Mutations in an antibody Fv designed against a DUF6966 protein

The starting design was an antibody Fv set against helices and loops of a DUF6966 domain-containing protein from Hyphomicrobiales. All structures and binding effects were computed rather than measured.

Target: MPLHPDILRFASALRELETHLCANDAPHWAHHIARCAASIEQSDYYGVERFLGLFGGMGSLNDLILHRNGQMLTTENDELRTLLTRSYEMADALRRERL

Starting design: VH: QVQLQQSGPGLVKPSQTLSLTCGISGDSVTSSRNAWNWLRQSPSRGLEWLGRTSYNYRWTNDYAVSMKSRITINPDTSRNQFSLQLNSVTPEDTAVYYCARGPHLIFLPPAEYLDVWGRGTLVTVSS VL: QSVLTQPPSASGTPGQRVTISCSGSSSNIGGSYVNWYQQVPGKPPKLLIYYNNKRASGVSDRFSGSKSGTSASLAISGLQSEDEADYYCEALDLSLKARVFGGGTKLTVL

Backbone model:
């Protein structure tokens, strides 16, 4: 069965987020995003719940700030915020549609 | 317009539990876009962040390390409010207590600003 | 002793520019964003500046913020008597896992 267009869009958004994290010295978070994307690409809805579970308390994905050589990045953090927001909204919409 | 209405007693005896409640109008305590904070302010200590509760698929609480052993923040979804309990109070806990809303980190990580505040409640800890 | 350091007072005459400094460390200002709050006596704090230099809704463009290294600054231009208030800087500190505030600066308009 082909994946629903909304699921394909979410997987694509997660892969863009993963690429951005890899490019900006956040391999730990990139790995978690990659696992979420792989689950979604295999039609495993748990990838939505896994992704949403990365947010929450202090020290979670919410608090990530990208640095390079000890300096806080600007453009890369603005893009990170855009990618996180977009991906979260897609995941939340998919979760609500299941119920 | 989002508004926060605080309530609770203004006098608490030493060793007792301080309990305050913050009602929310114009927003929902379950909104994933915001976190719900408690702070306090005294002349000697200035402004101190005590902790927050937030809903992001699940409830998460974050407490200042210095307060962690004595503090509890609870949402009440049916009444659209959240509460503060601070155990084993001493006169050093005398302060004006504030509840405040801050944006949830998803949109502006880290989203560490507080855009809506309650009026404050003076709590005096005294025999 | 507050985690972030501010001068306890500042003053200026109407129409002048005043700046208020805020000094921290790599665990707070150096690694995260700085917010500023204005507090008029008897009232709760009010958000002025967030994310280092963005003005909150309804805040005059006479207020501006900046950050460099582990320090931040609030500037108020065209000083007015209504600017008399306490001003607080604030940042997330990931070492303490807490929001931390400066001790506040009392601004007097002479």
């Amino acid at each position: 069965m082909p994946l629903h267009p909304d699921i394909l869009r979410f997987a694509s958004a997660l892969r863009e987020l993963e690429t951005h994290l890899c490019a900006n010295d956040a391999p730990h978070w990139a790995h978690h995003i990659a696992r979420c994307a792989a689950s979604i690409e295999q039609s495993d809805y748990y990838g939505v719940e896994r992704f949403l579970g990365l947010f929450g308390g202090m020290g979670s994905l919410n608090d990530l700030i990208l640095h390079r050589n000890g300096q806080m990045l600007t453009t890369e953090n603005d893009e990170l915020r855009t990618l996180l927001t977009r991906s979260y909204e897609m995941a939340d919409a998919l979760r609500r549609e299941r119920l | 317009q989002v508004q926060l209405q605080q309530s609770g007693p203004g006098l608490v005896k030493p060793s007792q539990t301080l309990s305050l409640t913050c009602g929310i109008s114009g927003d929902s305590v379950t909104s994933s876009r915001n976190a719900w904070n408690w702070l306090r302010q005294s002349p000697s200590r200035g402004l101190e962040w005590l902790g927050r509760t937030s809903y992001n698929y699940r409830w998460t609480n974050d407490y200042a390390v210095s307060m962690k052993s004595r503090i509890t923040i609870n949402p009440d979804t049916s009444r659209n409010q959240f509460s503060l309990q601070l155990n084993s109070v001493t006169p050093e806990d005398t302060a004006v207590y504030y509840c405040a809303r801050g944006p949830h980190l998803i949109f502006l990580p880290p989203a560490e600003y507080l855009d809506v505040w309650g009026r404050g409640t003076l709590v005096t800890v005294s025999s | 002793q507050s985690v972030l350091t501010q001068p306890p007072s500042a003053s200026g005459t109407p129409g002048q520019r005043v700046t208020i400094s805020c000094s921290g460390s790599s665990s707070n200002i150096g690694g995260s964003y700085v917010n500023w709050y204005q507090q008029v006596p008897g009232k709760p704090p009010k958000l002025l500046i967030y994310y280092n230099n963005k003005r909150a809704s309804g805040v005059s463009d006479r207020f501006s913020g900046s950050k460099s290294g582990t320090s931040a600054s609030l500037a108020i231009s065209g000083l007015q008597s209504e600017d008399e208030a306490d001003y607080y800087c604030e940042a997330l500190d990931l070492s303490l896992k807490a929001r931390v505030f400066g001790g506040g600066t009392k601004l007097t308009v002479l």

Numbering is sequential along each chain and follows no antibody scheme. In heavy-chain CDR-H2, Asn56 hydrogen-bonded to target Tyr88, and Tyr57 lay against target Glu49, Leu52 and Arg95. In CDR-H3, Ile106 met target Phe55 and Tyr88, Phe107 rested on target Thr85, Pro110 covered target Asp63 and Ile65, and Glu112 sat near that aspartate. Heavy-chain Trp49 and Asp62 and light-chain Leu92 gathered around target Met58, while light-chain Tyr33 touched target Met72.

Carrying heavy-chain F107E, the binder was predicted to attach as firmly as the parent sequence, meaning the best design so far. Ring packing on target Thr85 gave way to a backbone hydrogen bond with target Arg81, and CDR-H2 lost packing on target Leu52 and Gly56. The ring seemed dispensable, but the mutation was not kept.

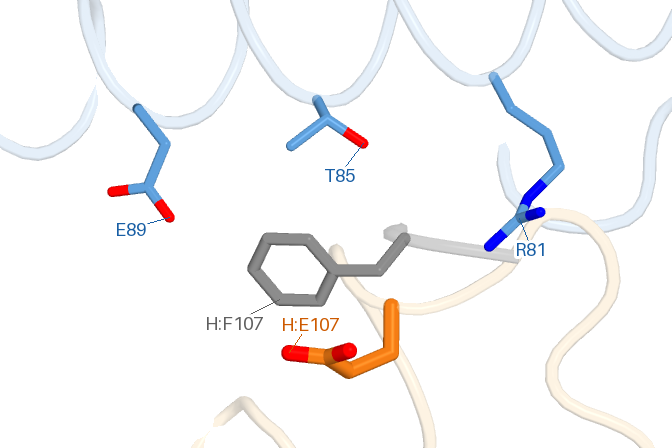
Heavy-chain F107E with target Arg81, Thr85 and Glu89, showing the old side chain in gray, the new in orange and target residues in blue. These views use one predicted model apiece and draw its polar contacts as dashes; the text counts only contacts that most of the models share.

When light-chain L94I was introduced, the modelled complex was about as tight as before. This CDR-L3 leucine had only grazed target Asp63, and isoleucine made no lasting contact, suggesting a peripheral position. Leucine stayed.

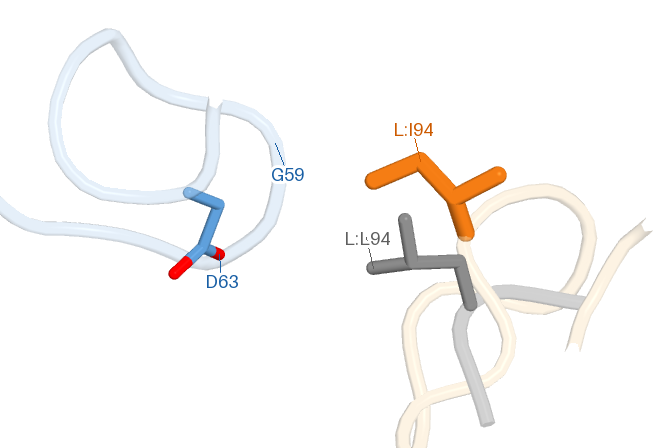
Light-chain L94I with target Gly59 and Asp63.

Heavy-chain R33K with light-chain G31P made the binder neither tighter nor looser in the prediction. Neither arginine nor lysine engaged the target from CDR-H1. In CDR-L1, proline gained a backbone hydrogen bond to target His67, and other light-chain residues added packing, without evident net benefit. The pair was set aside.

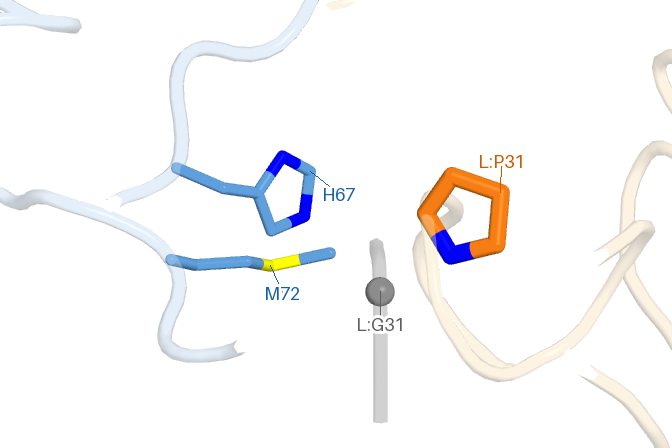
Light-chain G31P with target His67 and Met72.

Heavy-chain N56H and P110A together left a weaker predicted binder. Asn56 had hydrogen-bonded to target Tyr88, and Pro110 had fitted against target Asp63 and Ile65. The variant could not be placed reliably, so the cost may have come from the bulkier histidine, the missing proline ring or both.

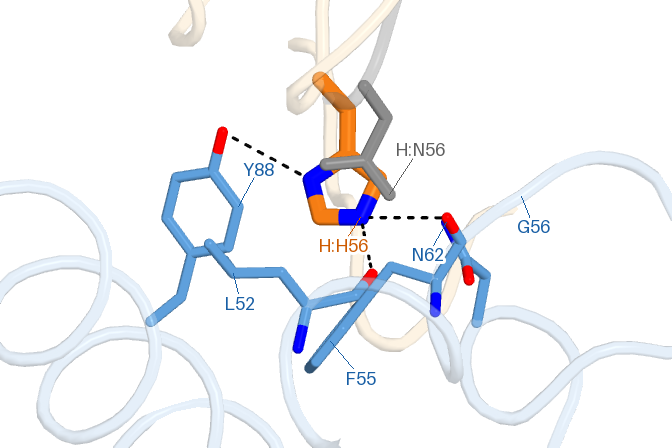
Heavy-chain N56H with target Leu52, Phe55 and Tyr88.

Introduced into the parent sequence, light-chain Y33K was a setback for predicted binding. The CDR-L1 tyrosine had lain against target Met72, and aromatic rings generally pair well with methionine. A flexible, charged lysine probably replaced that surface poorly, although its own placement was uncertain.

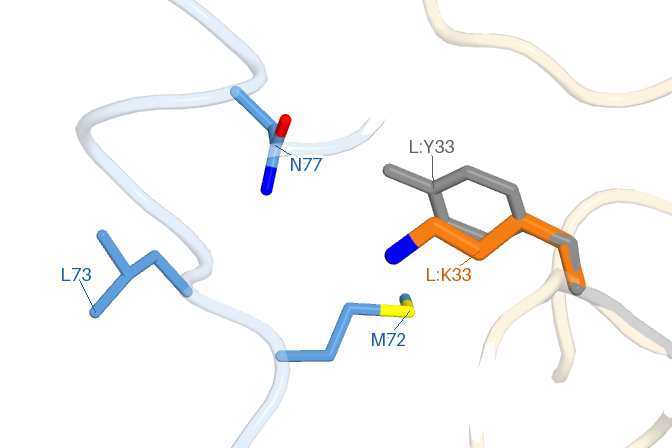
Light-chain Y33K, laid onto the earlier design's pose, with target Met72, Leu73 and Asn77.

Predicted binding after light-chain Y33R was reduced. No dependable model showed what replaced the tyrosine's contact with target Met72. Arginine has a flat end group, yet it lost ground as lysine had, suggesting that this site preferred an uncharged ring to a cation.

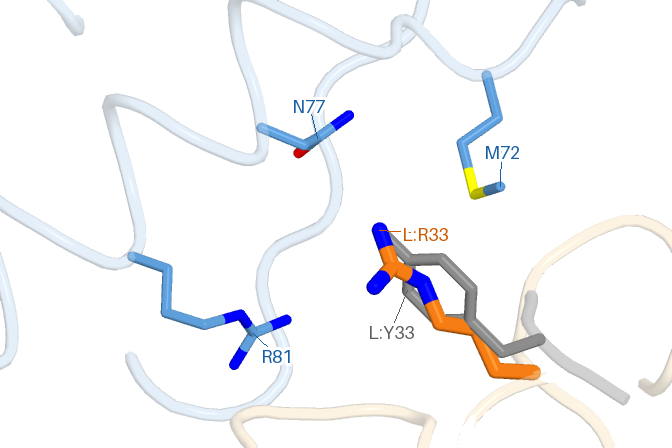
Light-chain Y33R with target Met72, Asn77 and Arg81.

With heavy-chain F107D, the binder was expected to hold the target about equally firmly. Aspartate gave up the packing on target Thr85 and found no stable partner. New hydrogen bonds elsewhere, to target Leu52 and His67, may have compensated. The parent sequence stood.

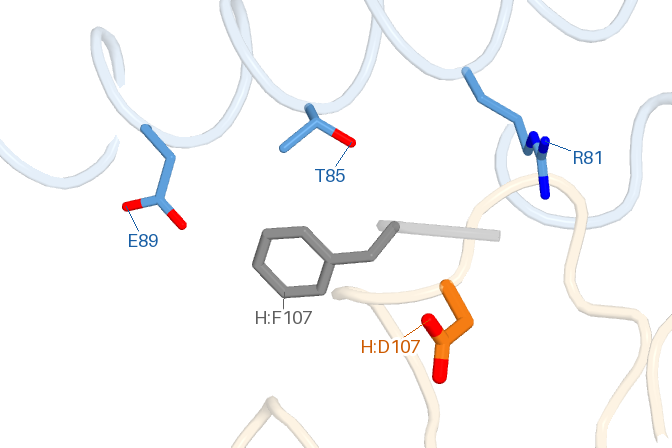
Heavy-chain F107D with target Arg81, Thr85 and Glu89.

When heavy-chain P110N was introduced, the predicted complex was far weaker. Proline had pressed against target Asp63 and Ile65, whereas the asparagine variant had no trustworthy bound arrangement. Proline both offers a nonpolar surface and restricts the backbone, so its removal plausibly cost CDR-H3 shape as well as contact.

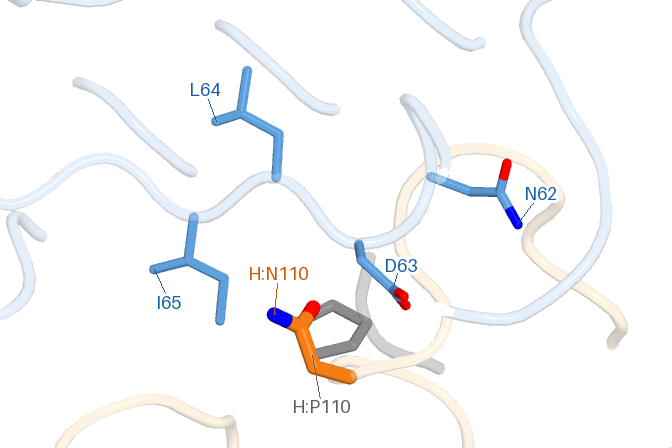
Heavy-chain P110N with target Asn62, Asp63, Leu64 and Ile65.

Light-chain K97Y gave a binder computed to be neither tighter nor looser than the parent sequence. The CDR-L3 lysine had brushed target Met58, and tyrosine packed against it more fully. That extra contact brought no clear advantage, and lysine was retained.

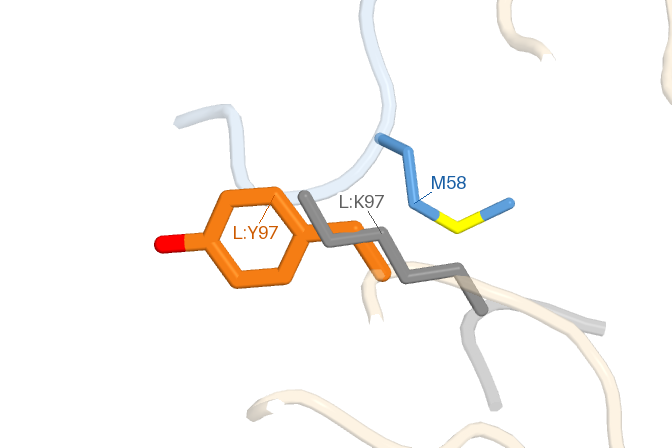
Light-chain K97Y with target Met58.

Light-chain R99A left the Fv a stronger predicted binder. This CDR-L3 arginine had made no persistent target contact, and alanine only skimmed target Met58, but heavy-chain Glu112 now packed against that methionine. Removing a bulky, charged side chain may have let its neighbours settle around the target loop. R99A entered the parent sequence.

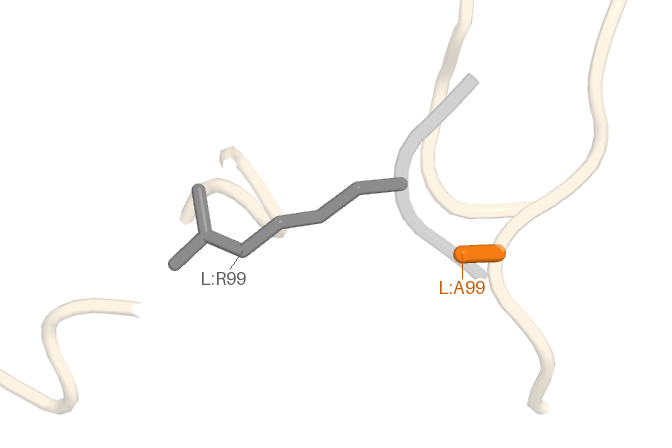
Light-chain R99A, with no target residue close enough to be drawn.

Added to this parent sequence, heavy-chain F107K improved computed binding. Lysine preserved the packing on target Thr85, as its long aliphatic stem could allow, and added a backbone hydrogen bond to it. Heavy-chain Ile106 also reached target Leu84, although hydrogen bonds to target Glu49 and Gly56 were lost elsewhere. Neither acidic replacement had kept the Thr85 contact, so lysine perhaps seated the loop better on this helix. F107K was carried forward.

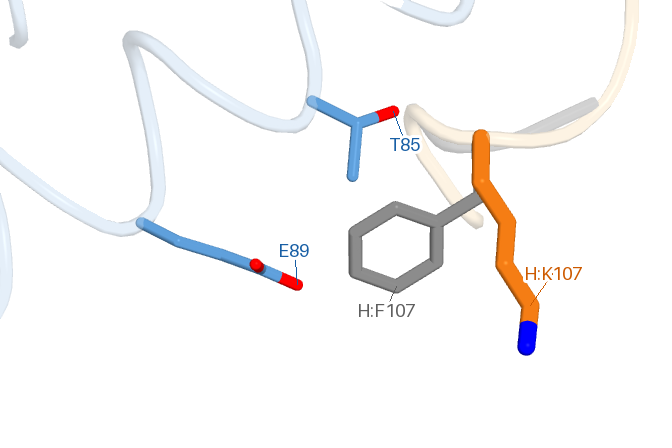
Heavy-chain F107K with target Thr85 and Glu89.

Modelled binding after heavy-chain I106H was reduced. Isoleucine had nestled among target Phe55, Leu84 and Tyr88. Histidine kept the aromatic partners and the backbone hydrogen bond to target Arg81, but traded Leu84 for Thr85. A polar ring probably suited this hydrophobic patch less well.

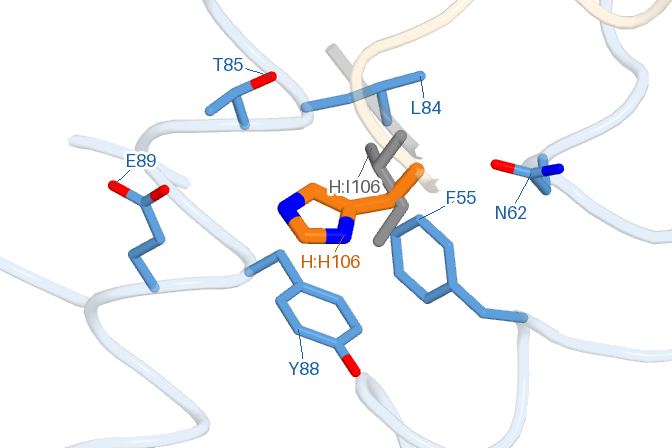
Heavy-chain I106H with target Phe55, Leu84, Thr85 and Tyr88.

Carrying heavy-chain R33F and light-chain S32G, the binder was predicted to attach more firmly. Heavy-chain position 33 had no regular target contact with either residue, and light-chain position 32 remained at the fringe of target Ile65 and Met72. Heavy-chain Lys107 even lost its packing on target Thr85. The contacts did not explain the gain, and neither mutation could be credited alone. Both joined the parent sequence.

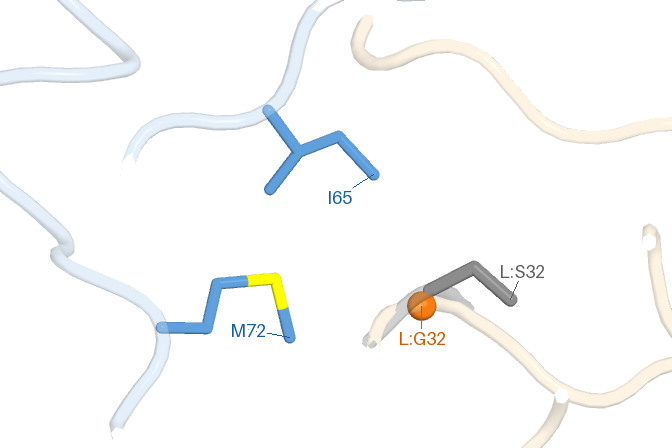
Light-chain S32G with target Ile65 and Met72.

When heavy-chain Y57S and I106G were introduced, the computed complex was much weaker. Tyr57 had covered target Glu49, Leu52 and Arg95, and Ile106 had contacted target Phe55, Leu84, Thr85 and Tyr88. No reliable placement emerged for the variant. Shrinking both residues presumably removed substantial packing, though their shares could not be separated.

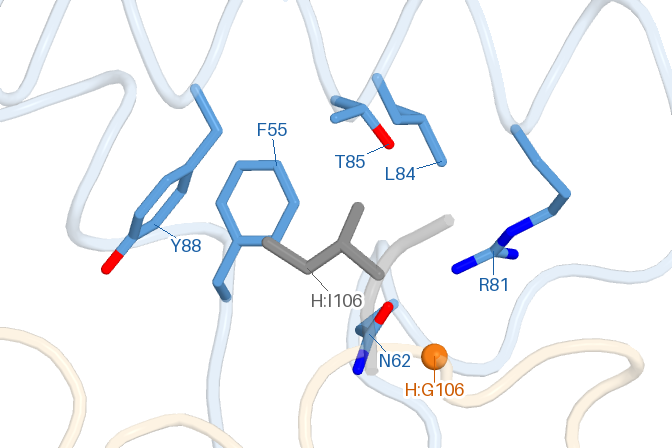
Heavy-chain I106G, laid onto the earlier design's pose, with target Phe55, Leu84, Thr85 and Tyr88.

Heavy-chain K107F, a reversion, made a looser predicted binder than the parent sequence. Phenylalanine rested on target Thr85 without lysine's backbone hydrogen bond, and heavy-chain Ile106 lost target Leu84 while gaining Asn62. This mirrored the forward mutation, supporting the inference that lysine helped position its neighbour.

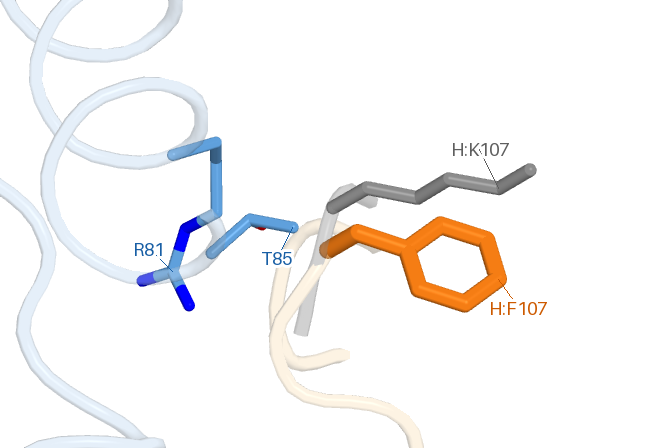
Heavy-chain K107F with target Arg81 and Thr85.

Heavy-chain E112K left the Fv a stronger binder in the model. Glutamate had held a negative charge close to target Asp63. Lysine formed a salt bridge there and still lay against target Met58, while heavy-chain Lys107 regained packing on target Thr85. Turning repulsion into attraction was the likely cause, and E112K was adopted.

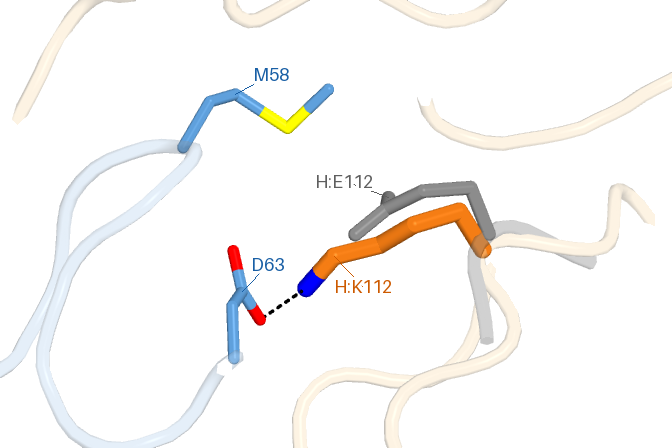
Heavy-chain E112K with target Met58 and Asp63.

Introduced into the updated parent sequence, heavy-chain I106H was a large setback for predicted binding. This time histidine lost the packing on target Phe55, Leu84 and Tyr88 and the backbone hydrogen bond to target Arg81, managing only a glancing contact with Asn62. New CDR-H2 hydrogen bonds apparently could not make up for the vacated patch.

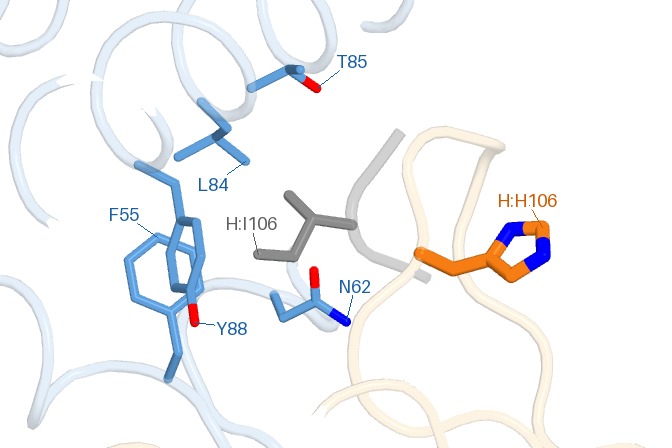
Heavy-chain I106H with target Phe55, Asn62, Leu84 and Tyr88.

Expected binding after heavy-chain Y57L was reduced. Tyrosine had spanned target Leu52 and Arg95, whereas leucine kept Leu52 and touched target Tyr88 instead of the arginine. Hydrophobicity alone seemed insufficient, perhaps because reaching Arg95 required the longer, flat side chain. Tyrosine stayed.

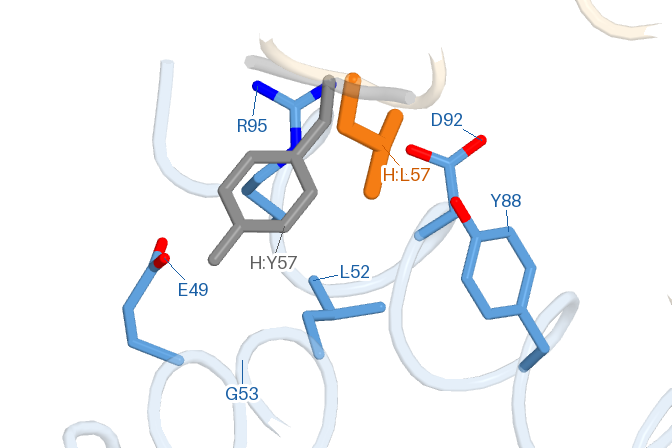
Heavy-chain Y57L with target Glu49, Leu52, Tyr88 and Arg95.

The best design combined heavy-chain R33F, F107K and E112K with light-chain S32G and R99A. It was predicted to bind far better than the starting design, with moderate confidence in the modelled interface.

Final design: VH: QVQLQQSGPGLVKPSQTLSLTCGISGDSVTSSFNAWNWLRQSPSRGLEWLGRTSYNYRWTNDYAVSMKSRITINPDTSRNQFSLQLNSVTPEDTAVYYCARGPHLIKLPPAKYLDVWGRGTLVTVSS VL: QSVLTQPPSASGTPGQRVTISCSGSSSNIGGGYVNWYQQVPGKPPKLLIYYNNKRASGVSDRFSGSKSGTSASLAISGLQSEDEADYYCEALDLSLKAAVFGGGTKLTVL

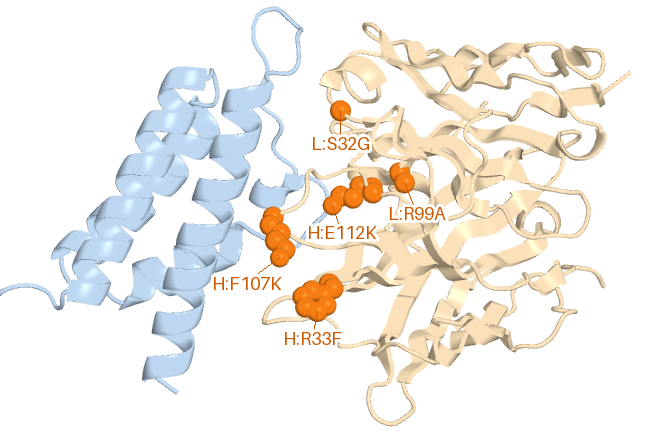
The whole final complex, with the target in pale blue, the binder in pale orange and side chains that differ from the start as orange spheres.

Against this target, the predictions favored a branched hydrophobic residue at heavy-chain 106 for target Phe55, Leu84 and Tyr88, with lysine beside it at 107 on target Thr85. Around target Asp63 they favored proline at heavy-chain 110 and a positive charge at 112. Tyrosine was preferred at heavy-chain 57, across target Leu52 and Arg95, and at light-chain 33, against target Ile65 and Met72. Target Met58 was held by residues including heavy-chain Trp49, Asp62 and Lys112 and light-chain Leu92, and a small side chain nearby at light-chain 99 helped. Heavy-chain Asn56 retained its hydrogen bond to target Tyr88 but was never tested alone. The changes to avoid were histidine at heavy-chain 106, loss of the proline at 110, an acid at 112 facing target Asp63, leucine at heavy-chain 57, and a positive charge at light-chain 33.